Minibinder design against a Synechococcales pentapeptide repeat protein

A phenylalanine on a strand, with valines and loop methionines nearby, was the most distinctive residue of this site on a pentapeptide repeat-containing protein from Synechococcales. Structures and binding effects alike were evaluated by computer, and none was measured.

Target, possibly a single domain: MLQPLAPAMAITAPELRGQRALQDLQPEMPGSDLQQQEFIKADLSGFNLQGSDLRGAVFNTTQLRDADLRGADLEDVVAFASRFDGADLRDAVFRNAMLMQSRFSEARIDGADFSDAVLDLPQQKALCQRASGVNSRTGVSTRDSLACR

Starting minibinder, 80 residues: MTNEELSKKIEEYLKELSEKADILEKNPFDAKTLKQARKILRKIVALYFEKLRNEPDNPEILRELLEVLKKYKGPLFDGQ

Each round made swaps in the binder and was compared with the template, the best design up to then. The starting design had no reliable placement on the target.

Round 1 made L62M and L66D in helix 3, where neither leucine had an assignable contact. The pair was predicted to weaken binding. The binder remained unsettled, leaving no contacts to explain why.

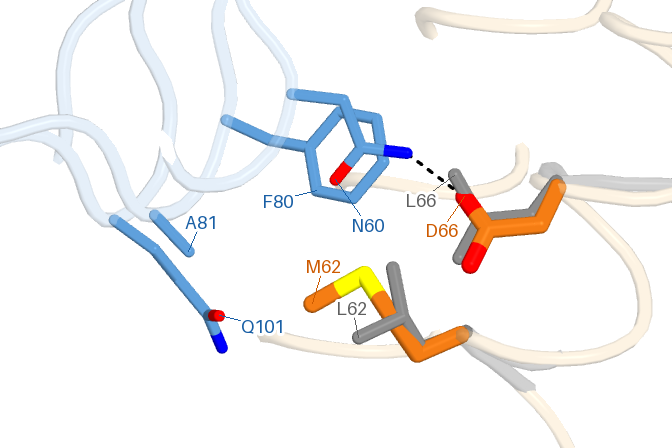
L62M and L66D with target N60, F80, A81 and Q101, the old binder overlaid on the new pose (old side chains gray, new orange, target blue). Each close-up shows one of several predicted models, with close polar atoms joined by dashes; the text follows the consensus of the predictions, so the two can differ.

Round 2 combined D57W, in the loop between helices 2 and 3, with Q80I at the binder's C-terminus. Neither original residue had a known partner. The result was computed to be unfavorable, and the added hydrophobic bulk brought no dependable docking.

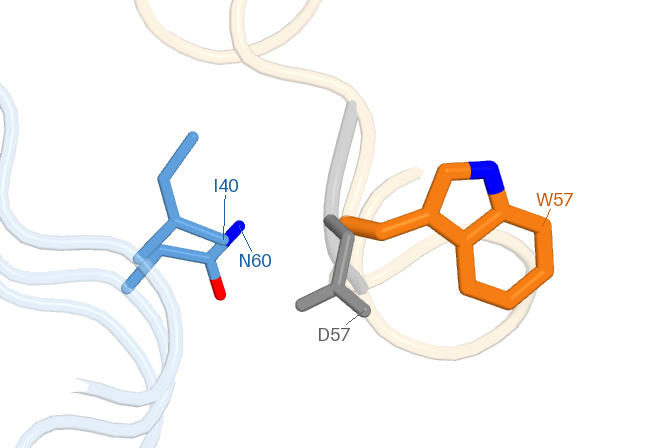
D57W with target I40 and N60, the old binder overlaid on the new pose.

Round 3 paired D57W with R42N in helix 2, again at positions without defined contacts. Weaker binding was predicted. The placement stayed uncertain, and the starting design remained the template.

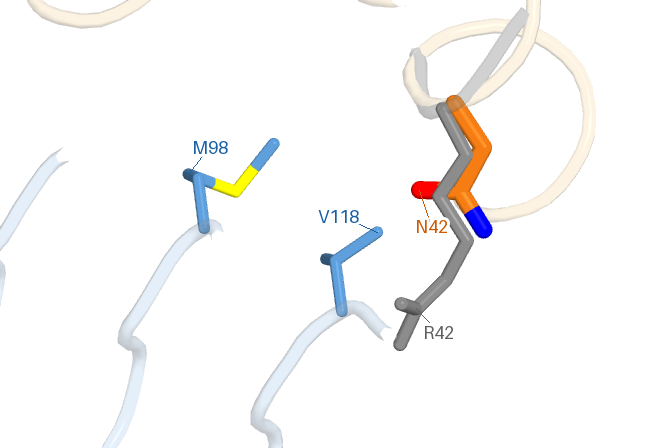
R42N with target M98 and V118, the old binder overlaid on the new pose.

Round 4 introduced A46E in helix 2 and D57G in the loop, both still without known partners. This was computed to be favorable and became the template. The binder now docked, with E46 against target F80 and G57 grazing target R17, E38 and I40. Glycine may have let the loop approach where aspartate or tryptophan could not, while glutamate offered the ring a longer side chain than alanine. Neither swap was tested alone.

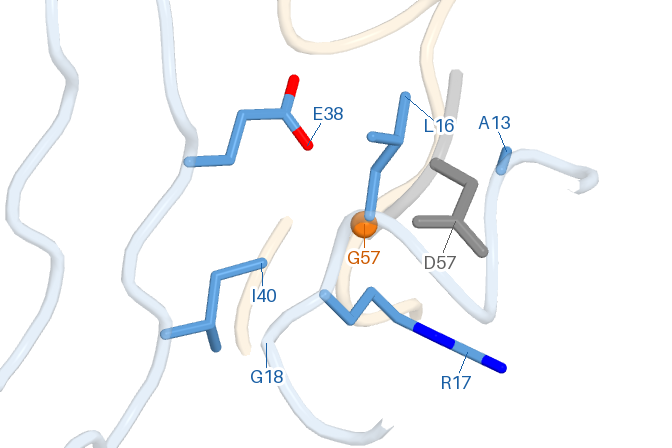
D57G with target A13, L16, R17, G18, E38 and I40.

Round 5 made Y13L, L62I and L66K. Y13 in helix 1 had no lasting target contact, L62 rested on target E38 and V58, and L66 brushed target V78. The set was predicted to strengthen binding and was carried forward. L13 stayed off the interface, I62 kept E38, and K66 hydrogen-bonded to target Q36 and the backbone of target G56. Binder K73 also settled against target V118. These new contacts along helix 3 may have contributed.

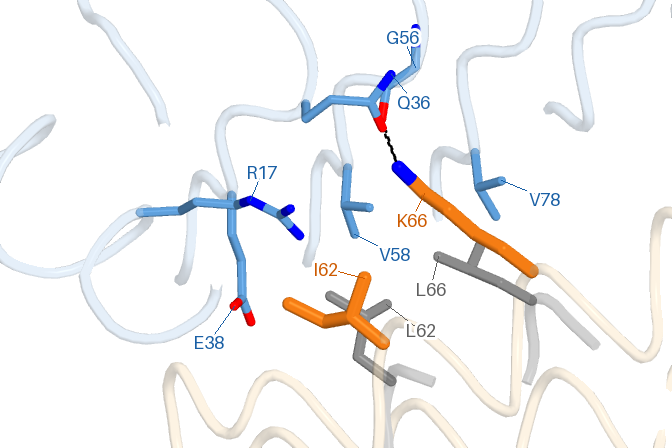
L62I and L66K with target R17, Q36, E38, G56, V58 and V78.

Round 6 made R42E and L52I in helix 2. R42 lay against target M100 and formed a salt bridge with target D120, while L52 only skimmed target E38 and N60. The swaps were computed to be unfavorable. E42 kept M100 but lost the bridge, probably a poor exchange so near an aspartate. I52 reached target I40 and binder R53 hydrogen-bonded to target N60, apparently without compensating.

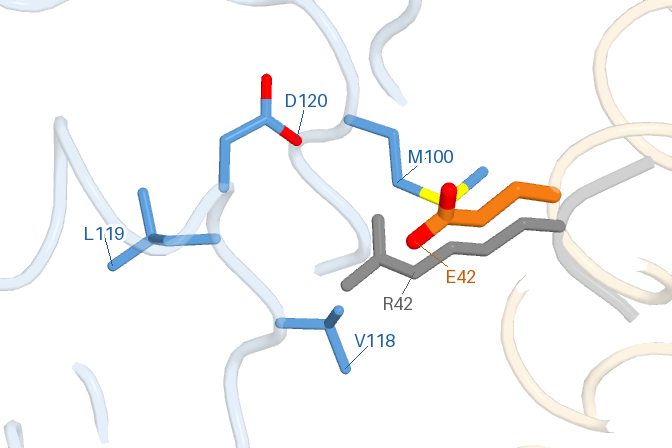
R42E with target M100, V118, L119 and D120.

Round 7 replaced helix 3 lysines through K66L and K73A. K66 bonded to target Q36 and G56. K73 touched target N96 and V118 and hydrogen-bonded to N96 and the D116 backbone. Binding was predicted to weaken greatly, and the binder no longer had a reliable position. Neither replacement could make side-chain hydrogen bonds, and alanine lacked lysine's reach, so helix 3 had probably lost its anchoring.

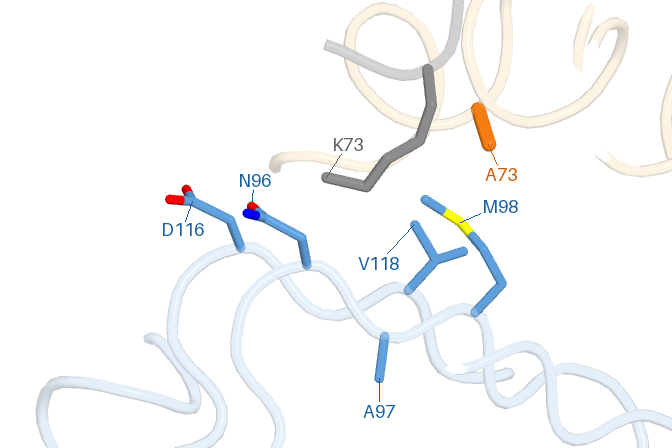
K73A with target N96, A97, M98, D116 and V118.

Round 8 combined F49L with K66L. Binder F49 in helix 2 spanned target V58, N60, V78 and F80, and K66 held its bonds to target Q36 and G56. The pair was computed to be strongly unfavorable. L49 kept V78 and F80 and made a backbone hydrogen bond to N60, but lost V58. L66 only grazed G56 and V78, while binder L69 left V78 and binder K73 left V118. Leucine probably covered the strands less well than a flat ring, though the loss could have come from either swap.

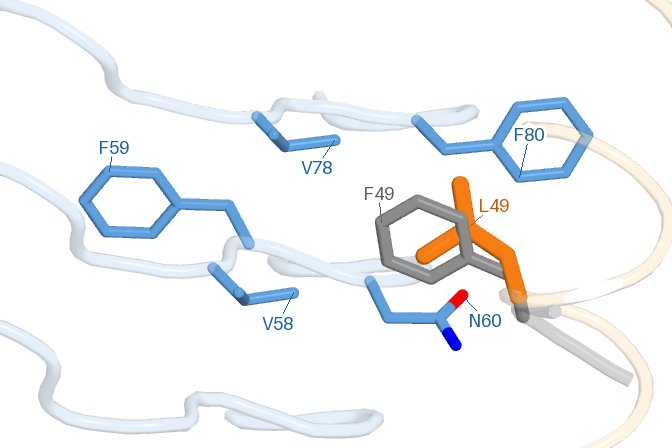
F49L with target V58, F59, N60, V78 and F80.

Round 9 made K39E and R42Y in helix 2. K39 had no persistent partner, and R42 contacted target M100 and D120. Stronger binding was predicted, making this the template. E39 stayed clear of the target, while Y42 lay against target F80, M100 and Q101. The binder moved, taking V45 from target M100 to F80, F49 from V78 and F80 toward I40, and L52 onto E38. An aromatic ring plausibly suited the phenylalanine and methionine well enough to offset the lost salt bridge.

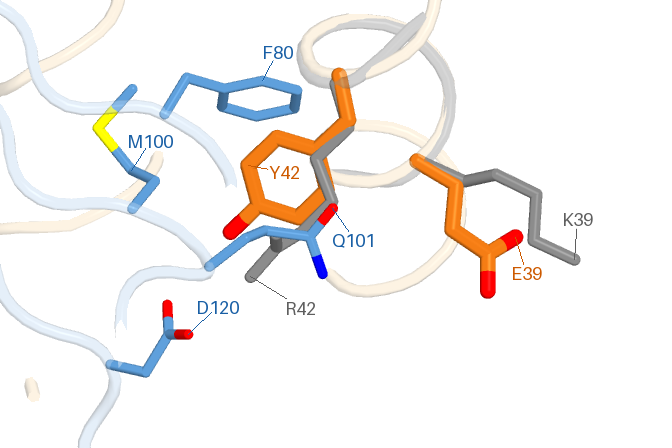
R42Y and K39E with target F80, M100, Q101 and D120, the old binder overlaid on the new pose.

Round 10 made Y42F, R53F and K73Y. Y42 touched target F80, M100 and Q101, R53 lay on target I40 near the like-charged K41, and K73 rested on target M98 and V118. Together they were computed to be highly unfavorable. In a displaced binder, F42 lost M100, F53 found no stable partner, and Y73 moved to M100 and D120, hydrogen-bonding to Q101 and D120. Binder E46 also left F80. The new bonds seemingly could not make up for the disrupted packing.

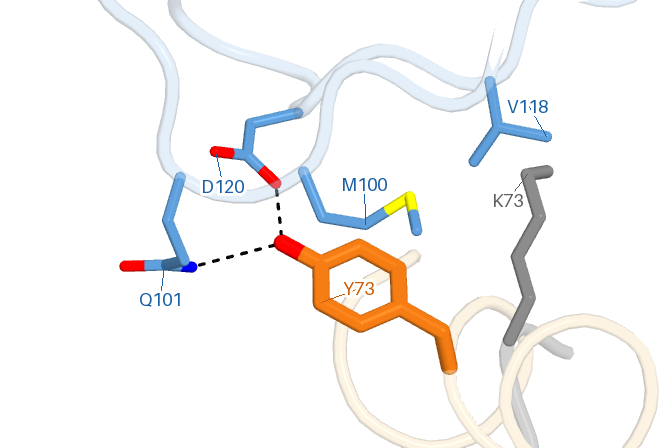
K73Y with target M100, Q101, V118 and D120, the old binder overlaid on the new pose.

Round 11 made E46L and the loop swap P56E. E46 sat against target F80, and P56 against target E15. A large weakening of binding was predicted. The binder docked differently, with L46 on F80 and M100 and E56 salt-bridged to target K41. These contacts looked reasonable and did not explain the loss, though removing proline may have loosened the loop.

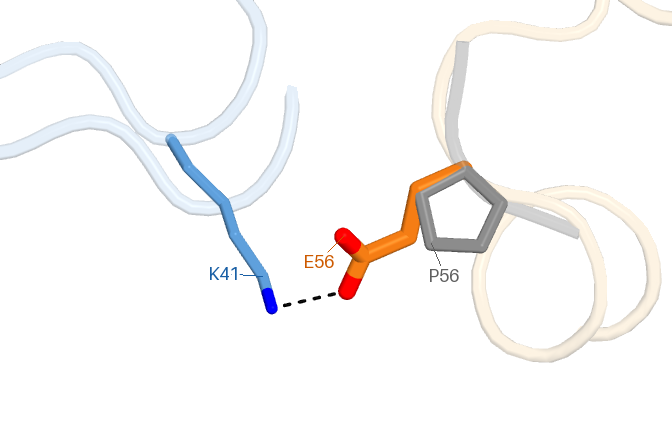
P56E with target K41, the old binder overlaid on the new pose.

Round 12 combined E46L, F49L and I62V. E46 touched target F80, F49 covered target I40, V58, F59 and N60, and I62 met target E38. The combination was computed to be very unfavorable. L46 and V62 kept those partners, but L49 traded its whole patch for F80 as the binder slid. Binder Y42, L52 and K66 lost target Q101, I40 and V78, respectively. As in round 8, the smaller side chain at 49 was a plausible contributor.

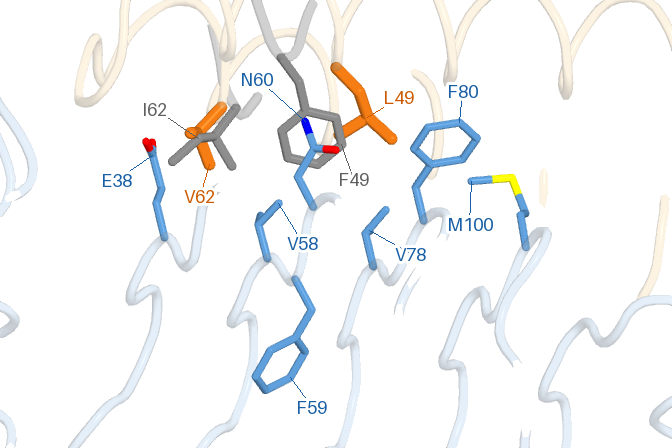
F49L and I62V with target E38, V58, F59, N60, V78, F80 and M100.

Round 13 made E46G and F77N. E46 leaned on target F80, and F77 in helix 3 on target M100 and V118. The pair was predicted to weaken binding sharply, and no trustworthy placement remained. Glycine removed a side chain and could have destabilized helix 2, while polar asparagine was probably a poor match for methionine and valine.

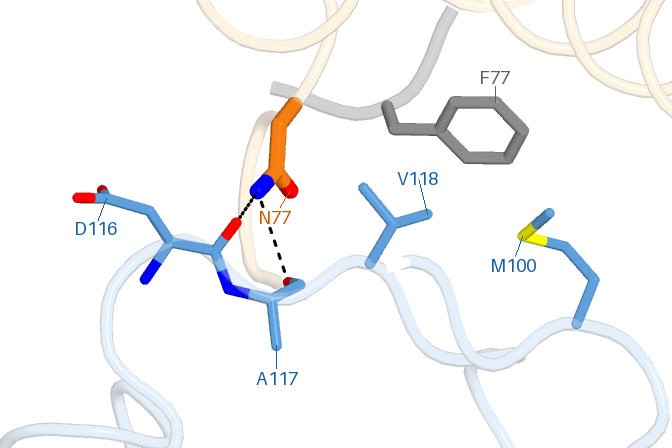
F77N with target M100, D116, A117 and V118.

Round 14 introduced K51M and K66I. K51 in helix 2 had no regular target contact, while K66 bonded to the target G56 backbone and lay against V78. The swaps were computed to be favorable and entered the template. M51 stayed off the target, and I66 only brushed V78. Binder R53 gained target K41 and K73 bonded to the D116 backbone, while L52 lost I40 and L69 lost M100. The contacts gave no clear reason for the gain, especially as leucine at 66 had appeared in much poorer designs.

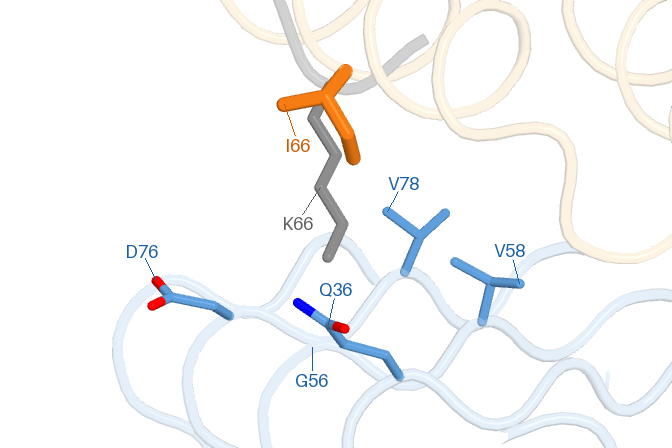
K66I with target Q36, G56, V58, D76 and V78.

Round 15 made A37G in helix 2 and R63K and I66K in helix 3. A37 and R63 had no enduring target contacts, and I66 lightly touched target V78. Much weaker binding was predicted. G37 and K63 remained off the interface, and K66 lay on target V78 and M98. The binder repositioned, so that L69 gained target F80 and M100 and Y42 bonded to Q101, but Y42 lost M100 and E46 lost F80. Lysine at 66 had served in earlier templates, so the helical glycine or the altered seating may have mattered more.

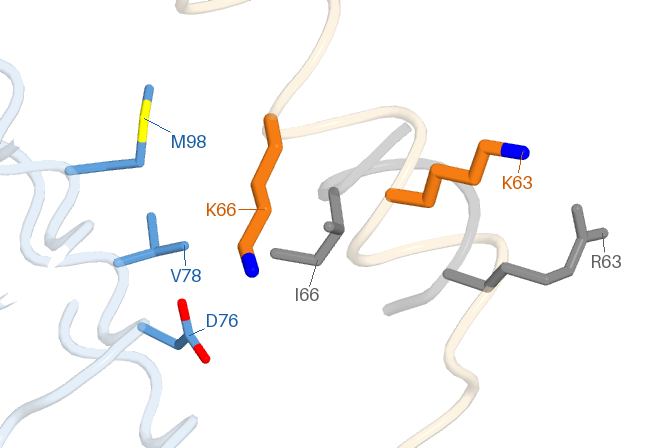
I66K and R63K with target D76, V78 and M98.

Round 16 made L52K and P59H. L52 rested on target E38, and P59, early in helix 3, on target E15. This was computed to be unfavorable. K52 formed a salt bridge with E38, but H59 only skimmed Q19 and E38. With the binder shifted, G57 lost its backbone bond to E38, F77 lost M100, and F49 lost target F59 while gaining F80. The bridge apparently did not offset the disturbance around the loop.

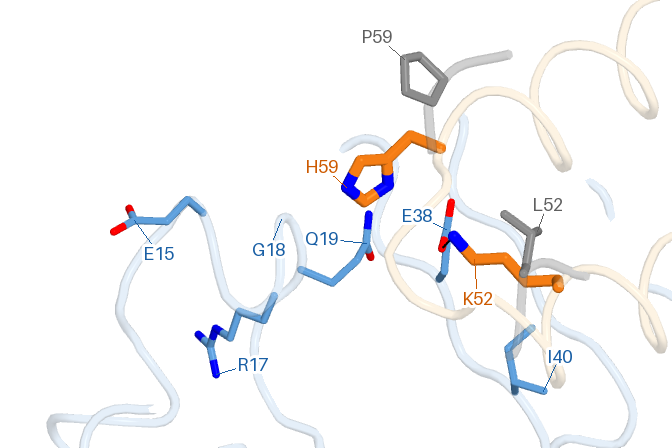
P59H and L52K with target E15, R17, G18, Q19, E38 and I40.

The round 14 design was the best overall, with a confidently modelled interface and far stronger predicted binding than the start. It carried Y13L, K39E, R42Y, A46E, K51M, D57G, L62I and L66I.

Final design: MTNEELSKKIEELLKELSEKADILEKNPFDAKTLKQAREILYKIVELYFEMLRNEPGNPEIIRELIEVLKKYKGPLFDGQ

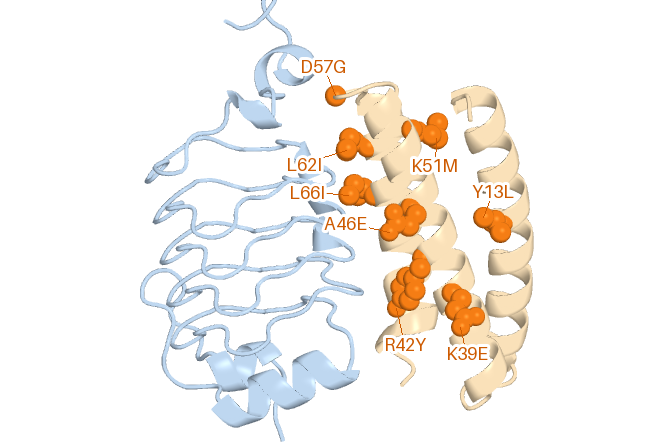
The whole final complex, with the target pale blue, the binder pale orange and side chains that differ from the start as orange spheres.

The predictions favored a binder that covered the target's hydrophobic side chains with helices 2 and 3, although grouped swaps left each position's share uncertain. Binder Y42, V45 and E46 gathered around target F80, with the tyrosine also reaching M100 and Q101 and the glutamate hydrogen-bonding to N60. Aromatic rings suited position 49, over target I40, V58, F59 and N60, and position 77, over M100 and V118. Aliphatic L52, I62 and L69 met target E38, V58 and the V78 and M98 pair, respectively, and long-chained R53 lay along I40 and K41. K73 supplied both a hydrocarbon stem for V118 and an amine for the D116 backbone. Near the turn, the predictions preferred glycine at 57, its backbone bonded to target E38, and proline at 59, against E15. Position 66 accepted lysine or isoleucine depending on context.

The predictions argued against shrinking the rings at 49 and 77, replacing E46, K73 or the prolines at 56 and 59, putting tryptophan at 57 or glutamate at 42, and adding glycine within helix 2. They also disfavored designs that gained a salt bridge while moving the binder off its existing contacts.